# Fitting a nanobody to an archaeal heavy-metal-associated domain

A protein surface that mixes charged and greasy side chains poses two problems at once: a binder has to cover the nonpolar atoms while leaving the charges paired or in water. The site here, formed by helices and loops of an archaeal heavy-metal-associated domain-containing protein, is such a surface.

Target: MVDRTYTMHIGGMTCDGCSGRVSSVLLSTPGIIEAKISHNSNSGVIVAHESFSSREIIKIIQSTGYEANEK

Starting nanobody: QVQLVESGGGLVQAGGSLRLSCAASGSTGSDFRAGWYRQAPGKQRELVAVIRSDENTYYADSVEGRSTISSDNAKNTVYLQLSSLKPEDTAVYYCNALGFGWDDKDPFPPYWGQGTQVTVSS

The predicted pose of the binder on its target:
């Protein structure tokens, strides 16, 4: 199993609840292995199965209501 | 709300073929990722194949060369053609879809179907 690591800028998170929600949505997605999201640094490190692209990861994060782009 | 229905499973002899279908009852929009997964008894669910709205595909090593994923967007249906079936392909097959462009009050959740049983006899 080949995993890829994505480092994202995530804007608009203001608290632990916000970053927790982003992490939960990512981890509920089949093939997302790790999601370490920080509202303090406006960032996230996501480990996902090789079948994902950065575009798809960005779209998943955006679905939670926050800005996202790859660093 | 999108609902997924898998079909096309059954009992087949080794070396045989099946076409699995995954029909969506709602629209995922024009921007989607759809995948087939399988779960054999006592094992974790594993990815089999992915197709994206731009028709980019991915296949797990275990089925590479023996499977074809395709979509019919007019029918909101994704197919998995399995050939040269082996007893180790016995599993419940699930489809899953992520829609990226629809307007929905709920979070962008992954959608799962109920699964269709494939049993390959030796």
């Amino acid at each position: 199993m080949v995993d890829r690591t994505y480092t994202m800028h995530i804007g608009g998170m203001t608290c632990d609840g916000c970053s927790g929600r982003v992490s939960s949505v990512l981890l509920s997605t089949p093939g997302i292995i790790e999601a370490k999201i920080s509202h303090n640094s406006n960032s996230g490190v996501i480990v996902a199965h090789e079948s994902f692209s950065s575009r798809e990861i960005i779209k998943i994060i955006q679905s939670t209501g926050y800005e996202a782009n790859e660093k | 709300q999108v609902q997924l229905v898998e079909s096309g499973g059954g009992l087949v002899q080794a070396g045989g073929s099946l076409r699995l279908s995954c029909a969506a009852s709602g629209s995922t929009g024009s921007d989607f990722r759809a995948g087939w997964y399988r779960q054999a008894p006592g094992k974790q669910r594993e990815l089999v194949a992915v197709i994206r709205s731009d028709e980019n595909t991915y296949y797990a090593d275990s089925v590479e060369g023996r499977s074809t994923i395709s979509s019919d967007n007019a029918k909101n249906t994704v197919y998995l053609q399995l050939s040269s079936l082996k007893p180790e392909d016995t599993a419940v097959y699930y489809c899953n879809a992520l829609g990226f462009g629809w307007d929905d009050k709920d979070p962008f959740p992954p959608y799962w179907g109920q699964g269709t049983q494939v049993t390959v006899s030796s």

Each step mutates the parent, meaning the best design so far. All structures and outcomes are computational predictions, judged at the interface, and none is measured. Numbering runs sequentially along each chain, not by an antibody scheme, and the CDRs are the nanobody's three variable loops.

## Step 1: T28I/R52N/E55G

In the nanobody's CDR2, R52 forms a salt bridge with target E56 and a hydrogen bond to the backbone of target S51. Its T28 and E55 make no lasting contact. When T28I/R52N/E55G is modeled, the complex is stabilized, and all three mutations are kept.

N52 only grazes E56, but binder D54 gains a salt bridge with target R55. That pairing may compensate, though no single mutation can be credited.

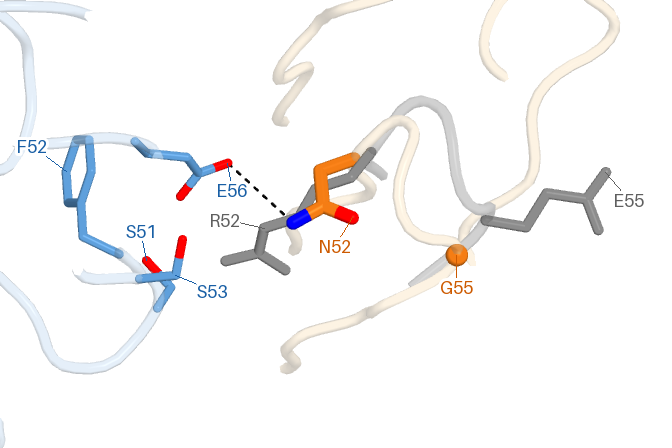
R52N and E55G near target S51, F52, S53 and E56, with old side chains gray, new ones orange and target residues blue. Only one of the repeated predictions is pictured each time, with dashes for its possible hydrogen bonds; some don't hold up in repeat predictions, and the text doesn't count them.

## Step 2: D31I/R33V/D54N

Binder D31 and D54 both pair with target R55, while binder R33 pairs with target E56 and hydrogen-bonds to S51. Predicted affinity for D31I/R33V/D54N is severely compromised, so the parent stays.

The variant has no reliable placement on the target. Removing three salt bridges at once is a plausible cause.

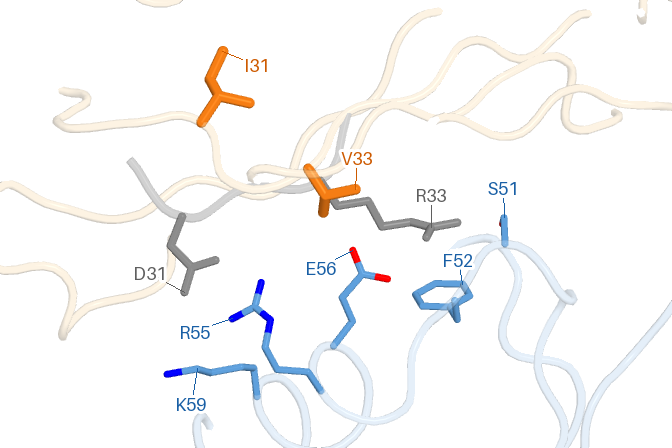
R33V and D31I laid onto the earlier pose, with target S51, F52, R55, E56 and K59.

## Step 3: P107G

P107, in CDR3, has no regular partner on the target. Built from the parent, the P107G variant is predicted to be the stronger binder, and it carries forward.

G107 has no partner either, so contacts do not explain the gain. Glycine may let the loop relax where proline constrains it.

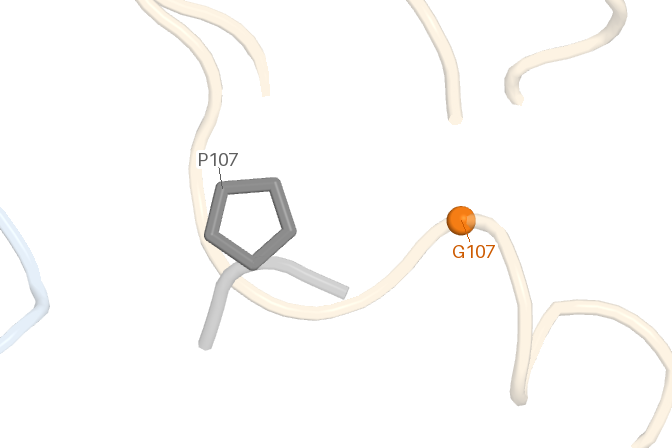
P107G, with the old binder laid onto the new pose and no target residue near enough to draw.

## Step 4: R33E

From CDR1, R33 hydrogen-bonds to target S51, rests against F52 and forms a salt bridge with E56. Once R33E is made, the modeled interaction is badly undermined, and the mutation is dropped.

No convincing pose emerges. Glutamate would face the negative charge of E56, probably turning attraction into repulsion.

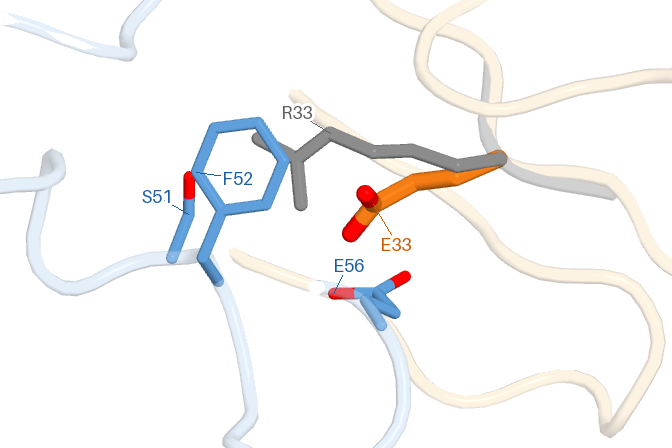
R33E laid onto the earlier pose, with target S51, F52 and E56.

## Step 5: A34S

The neighboring CDR1 residue, A34, makes no sustained target contact. A34S appears beneficial to predicted binding and joins the parent.

S34 also stays off the target, but binder N52 gains a hydrogen bond to the target's S51 backbone, and binder S53 gains bonds to target R55 and E56. Meanwhile, binder D31 loses a salt bridge with target K59, and Y58 loses its H49 contact and E50 hydrogen bond. The benefit is probably indirect, through a resettling of CDR2.

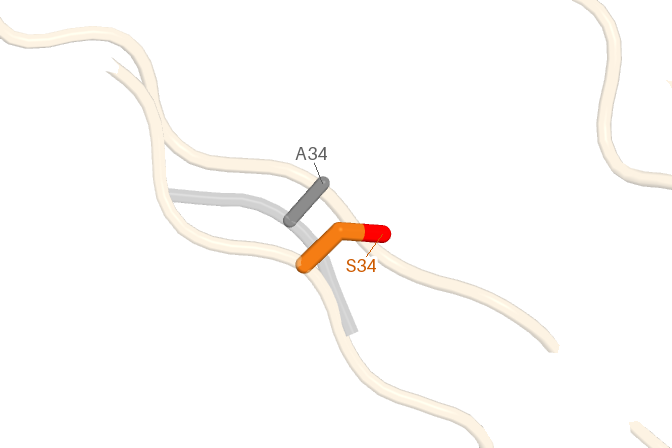
A34S, with no target residue near enough to draw.

## Step 6: V50Y/Y58F/N96F

Binder V50 touches target S51, Y58 lies against target E50 and S51, and N96 meets target P30. When V50Y/Y58F/N96F is modeled, the complex is greatly destabilized, and the parent stands.

The variant cannot be placed with confidence. Two modest side chains become large rings, which may crowd the interface, but their effects are not separated.

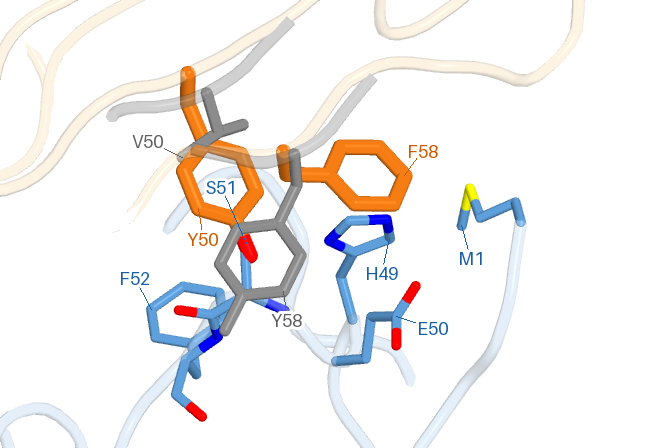
Y58F and V50Y laid onto the earlier pose, with target M1, H49, E50, S51 and F52.

## Step 7: P109T

P109 is a CDR3 proline without a persistent target contact. Predicted affinity for P109T is improved, and the variant becomes the parent.

T109 makes no steady contact to account for this. A change in the loop's shape or flexibility is one possibility.

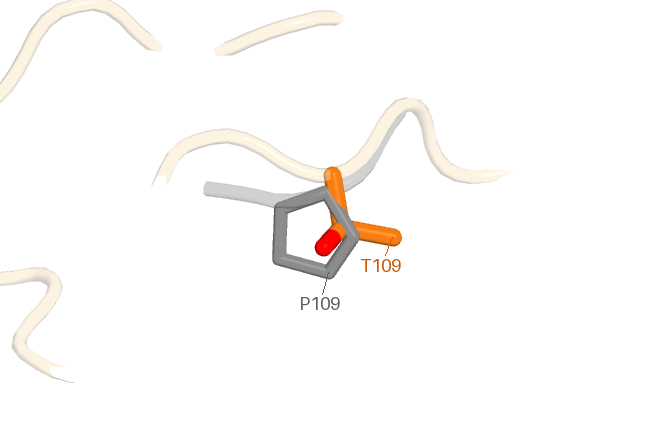
P109T, with no target residue near enough to draw.

## Step 8: S53R

The nanobody's S53, in CDR2, hydrogen-bonds to target R55 and E56. The S53R variant is predicted to be a far weaker binder than the parent and is set aside.

No dependable pose is found. Arginine may be too long for serine's place, and it would bring positive charge close to R55.

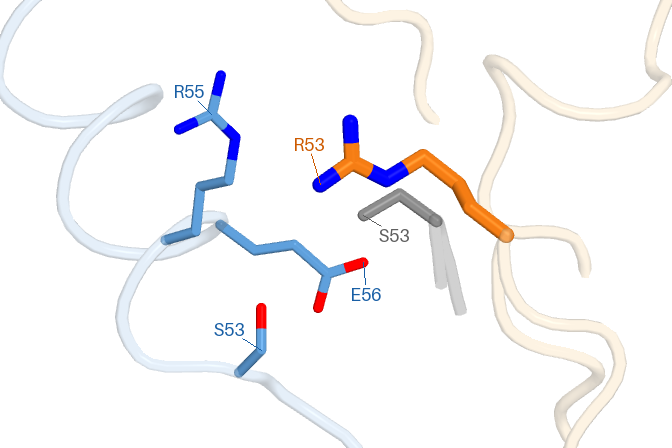
Binder S53R beside the target's S53, R55 and E56.

## Step 9: R33L

Binder R33 still engages target S51, F52 and E56. Once R33L is made, the predicted interaction is sharply undermined, so arginine stays.

The nanobody adopts a different pose, with L33 against target R21 and T64. Leucine offers neither charge nor side-chain hydrogen bonds, which the original pose seems to need here.

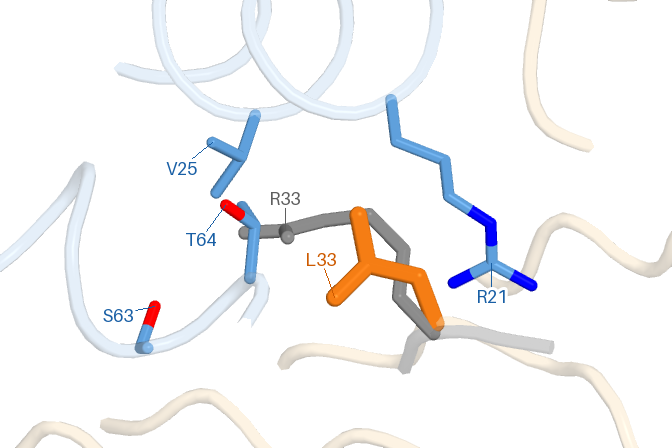
R33L, with the old binder laid onto the new pose, near target R21, V25, S63 and T64.

## Step 10: R33V

The same arginine, with its links to target S51, F52 and E56, now becomes a small, branched residue. R33V appears highly detrimental to predicted binding and is discarded.

There is no trustworthy pose, probably because those polar links are gone. This mutation alone could have been enough to cause the loss in step 2.

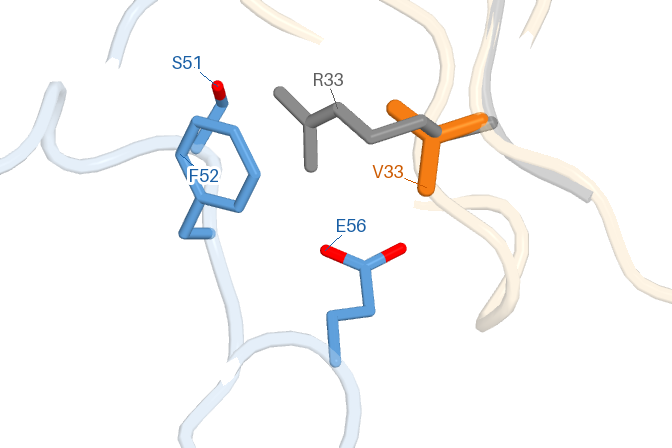
R33V laid onto the earlier pose, with target S51, F52 and E56.

## Step 11: R33K

Besides pairing with target E56, binder R33 bonds to both the backbone and the side chain of target S51. When R33K is modeled, the complex is destabilized, though less than by the other replacements. The parent is retained.

In a shifted pose, K33 keeps the salt bridge, the F52 contact and the backbone bond, but misses the S51 side chain. Binder D31 and S53 also lose their links to target R55. Charge seems to do part of the job, with arginine's branched hydrogen-bonding head supplying the rest.

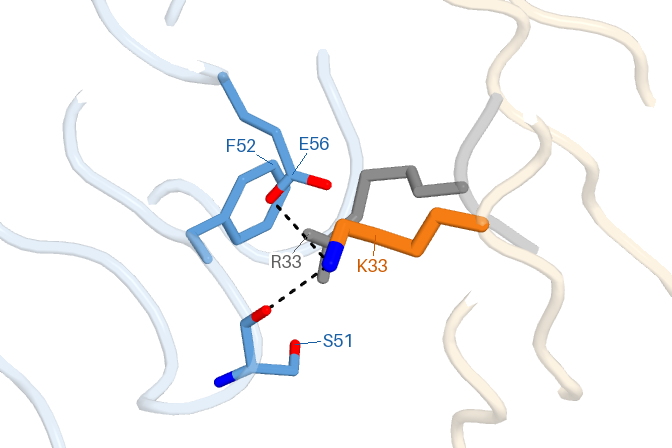
R33K with target S51, F52 and E56.

## Step 12: D31I/F32L/D103E

Binder D31 forms a salt bridge with target R55, while F32 in CDR1 and D103 in CDR3 have no stable contacts. Predicted affinity for D31I/F32L/D103E is improved, and all three carry forward.

The pose shifts, and L32 settles against target E56, K59 and I60, while I31 and E103 remain unengaged. Binder D54 pairs with R55 and Y58 regains its bond to target E50, although some packing elsewhere is lost. Leucine's fit against the helix is a likely contributor, but this step does not isolate it.

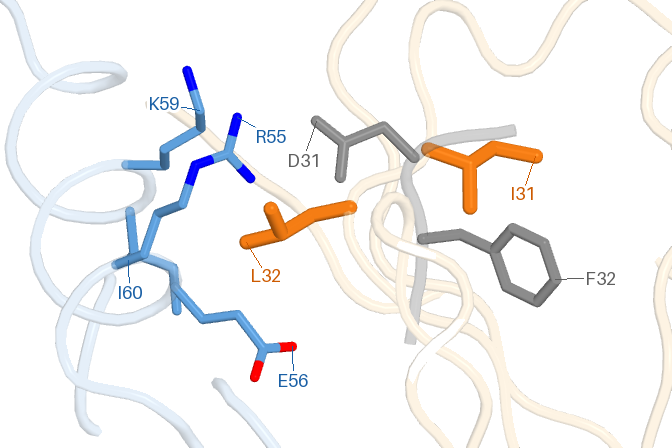
F32L and D31I with target R55, E56, K59 and I60.

## Step 13: F108Y

In CDR3, F108 lies across target K59, I60 and S63, and its backbone hydrogen-bonds to S63. The F108Y variant is predicted to bind neither more strongly nor more weakly than the parent, which stays.

Y108 makes the same contacts, suggesting that the added hydroxyl is tolerated but contributes little.

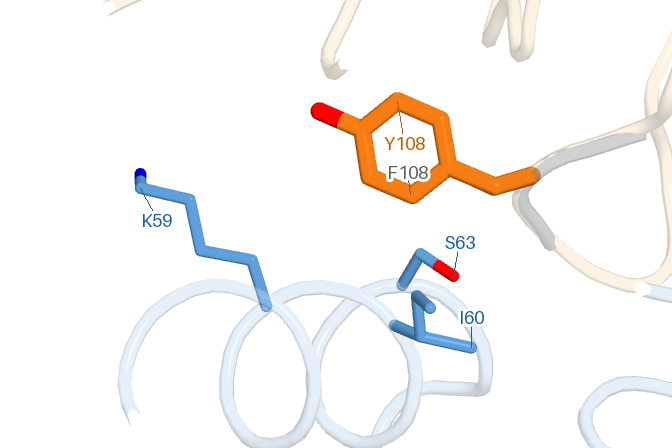
F108Y with target K59, I60 and S63.

## Step 14: F108W

Binder F108, covering target K59, I60 and S63, next becomes a double ring. Once F108W is made, the computed interaction is heavily undermined, and phenylalanine remains.

W108 holds only I60 and loses the backbone bond to S63, while binder N52 leaves target E56. Tryptophan is probably too bulky to sit as the single rings do.

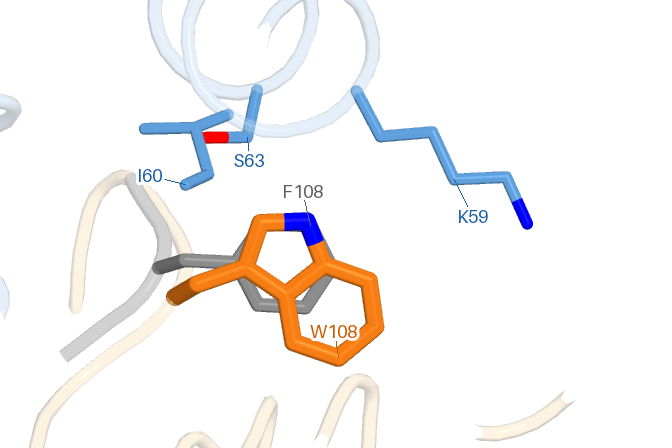
F108W with target K59, I60 and S63.

## Step 15: D106Y

D106, in CDR3, rests against target R21. D106Y appears inconsequential for predicted binding and is not adopted.

Y106 leans on R21 too. The aspartate makes no salt bridge there, which may be why its charge is dispensable.

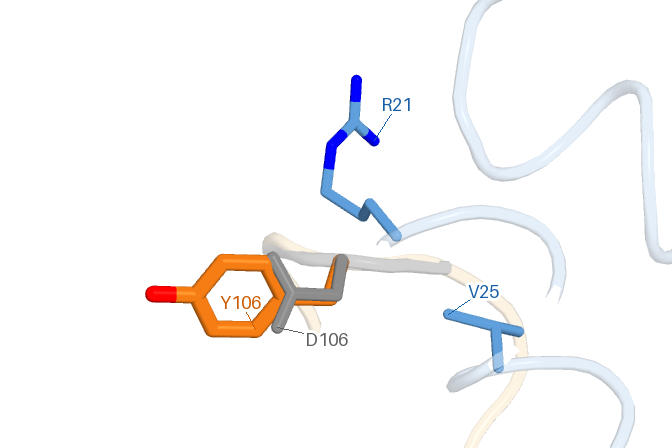
D106Y with target R21 and V25.

## Step 16: L32F

Binder L32 sits against target E56, K59 and I60, and this mutation restores the starting residue. When L32F is modeled, the complex is strongly destabilized, so leucine is kept.

F32 touches the same three residues, but binder F108 loses target K59, while binder L47 gains target H49. The rigid ring may fit less well and disturb F108. This reversal supports a real contribution from leucine in step 12.

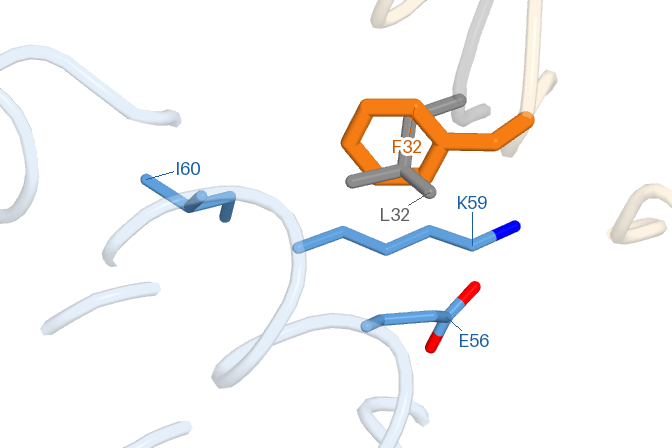
L32F with target E56, K59 and I60.

## Step 17: D106H

Binder D106 has target R21 as its only partner. Predicted affinity for D106H is essentially unaltered, and the parent stays.

H106 merely brushes target R21, V25, S63 and T64. With three quite different residues performing alike, this position seems peripheral.

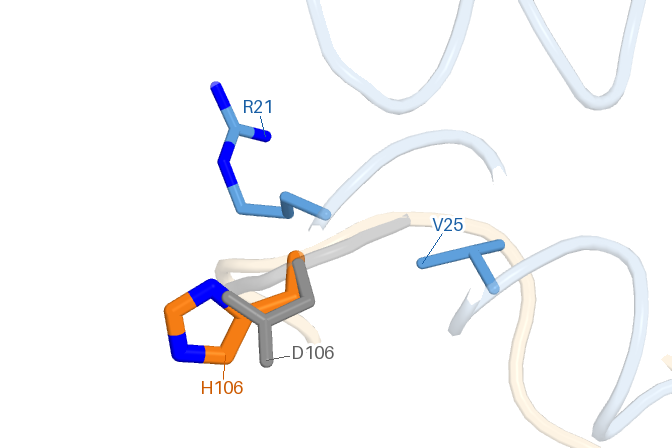
D106H with target R21 and V25.

## Step 18: Y58F

In CDR2, Y58 lies along target H49, E50 and S51 and hydrogen-bonds to E50. The Y58F variant is expected to bind about as well as the parent, and tyrosine is retained.

F58 keeps the packing without the hydrogen bond, so the hydroxyl seems optional. That points toward V50Y, N96F or the combination as the trouble in step 6.

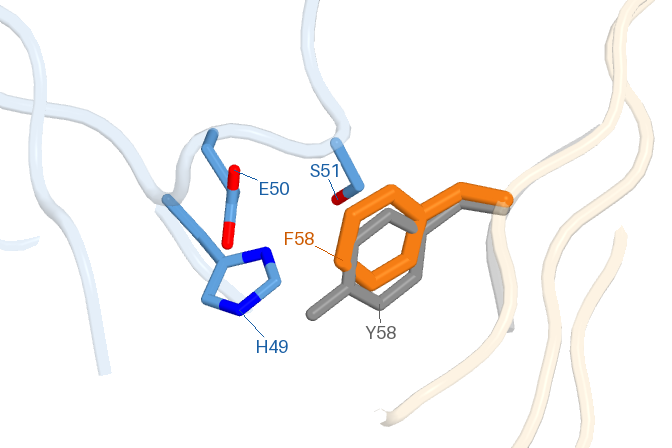
Y58F with target H49, E50 and S51.

## Step 19: L32Y/F100Q/F108T

Binder L32, F100 and F108 together cover the target helix at E56, K59, I60 and S63. Once L32Y/F100Q/F108T is made, the predicted interaction is deeply undermined, and the parent holds.

The pose shifts: Y32 touches E56 and K59 but not I60, Q100 skims K59, and T108 has no lasting contact. Losing nonpolar cover over the helix is the likely cost, though the blame cannot be divided.

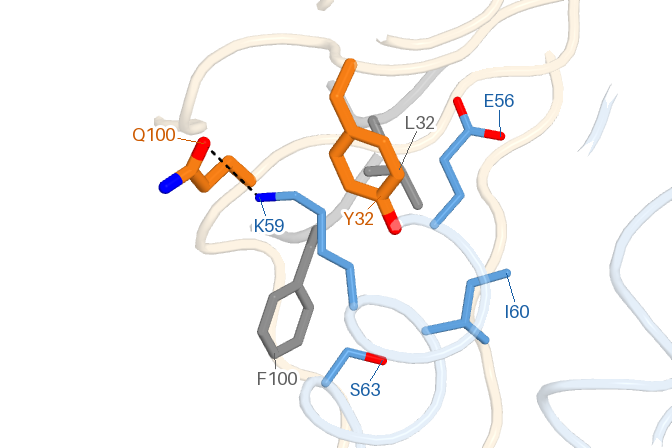
L32Y and F100Q with target E56, K59, I60 and S63.

## The resulting design

The best design comes from step 12 and carries T28I/D31I/F32L/A34S/R52N/E55G/D103E/P107G/P109T. It is predicted to bind far better than the starting nanobody, with a confidently modeled interface.

Final nanobody: QVQLVESGGGLVQAGGSLRLSCAASGSIGSILRSGWYRQAPGKQRELVAVINSDGNTYYADSVEGRSTISSDNAKNTVYLQLSSLKPEDTAVYYCNALGFGWEDKDGFTPYWGQGTQVTVSS

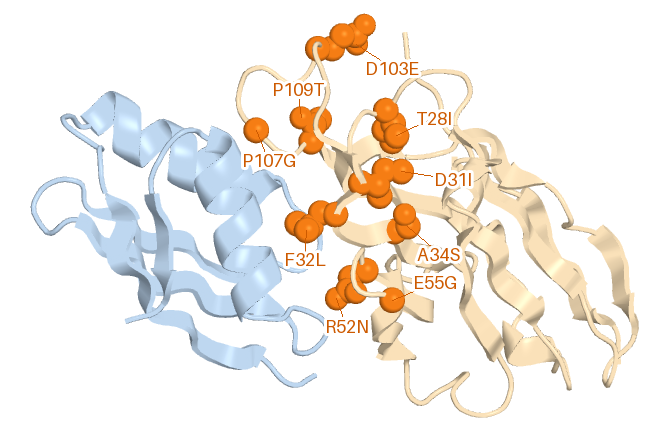
The final complex, with the target pale blue, the binder pale orange and side chains that differ from the start as orange spheres.

## What this target wants

The predictions favor arginine at binder position 33, where it pairs with target E56 and bonds twice to S51. Lysine is only a partial substitute, and the acidic and nonpolar replacements fare much worse. Nearby, binder D54 supplies a negative partner for target R55, and binder position 53 prefers serine to arginine.

Over the target's K59, I60 and S63, the models favor nonpolar side chains of the right size: leucine at binder position 32 and a single aromatic ring at 108, with F100 alongside. Binder position 58 covers target H49 to S51 with either tyrosine or phenylalanine, P110 and framework W112 cover target P30, and position 106 is permissive. Away from direct contact, serine at 34, glycine at 107 and threonine at 109 are preferred.

The changes to avoid, by these predictions, are losing R33, stripping the nonpolar cover from the helix, and adding bulk such as phenylalanine at 32 or tryptophan at 108.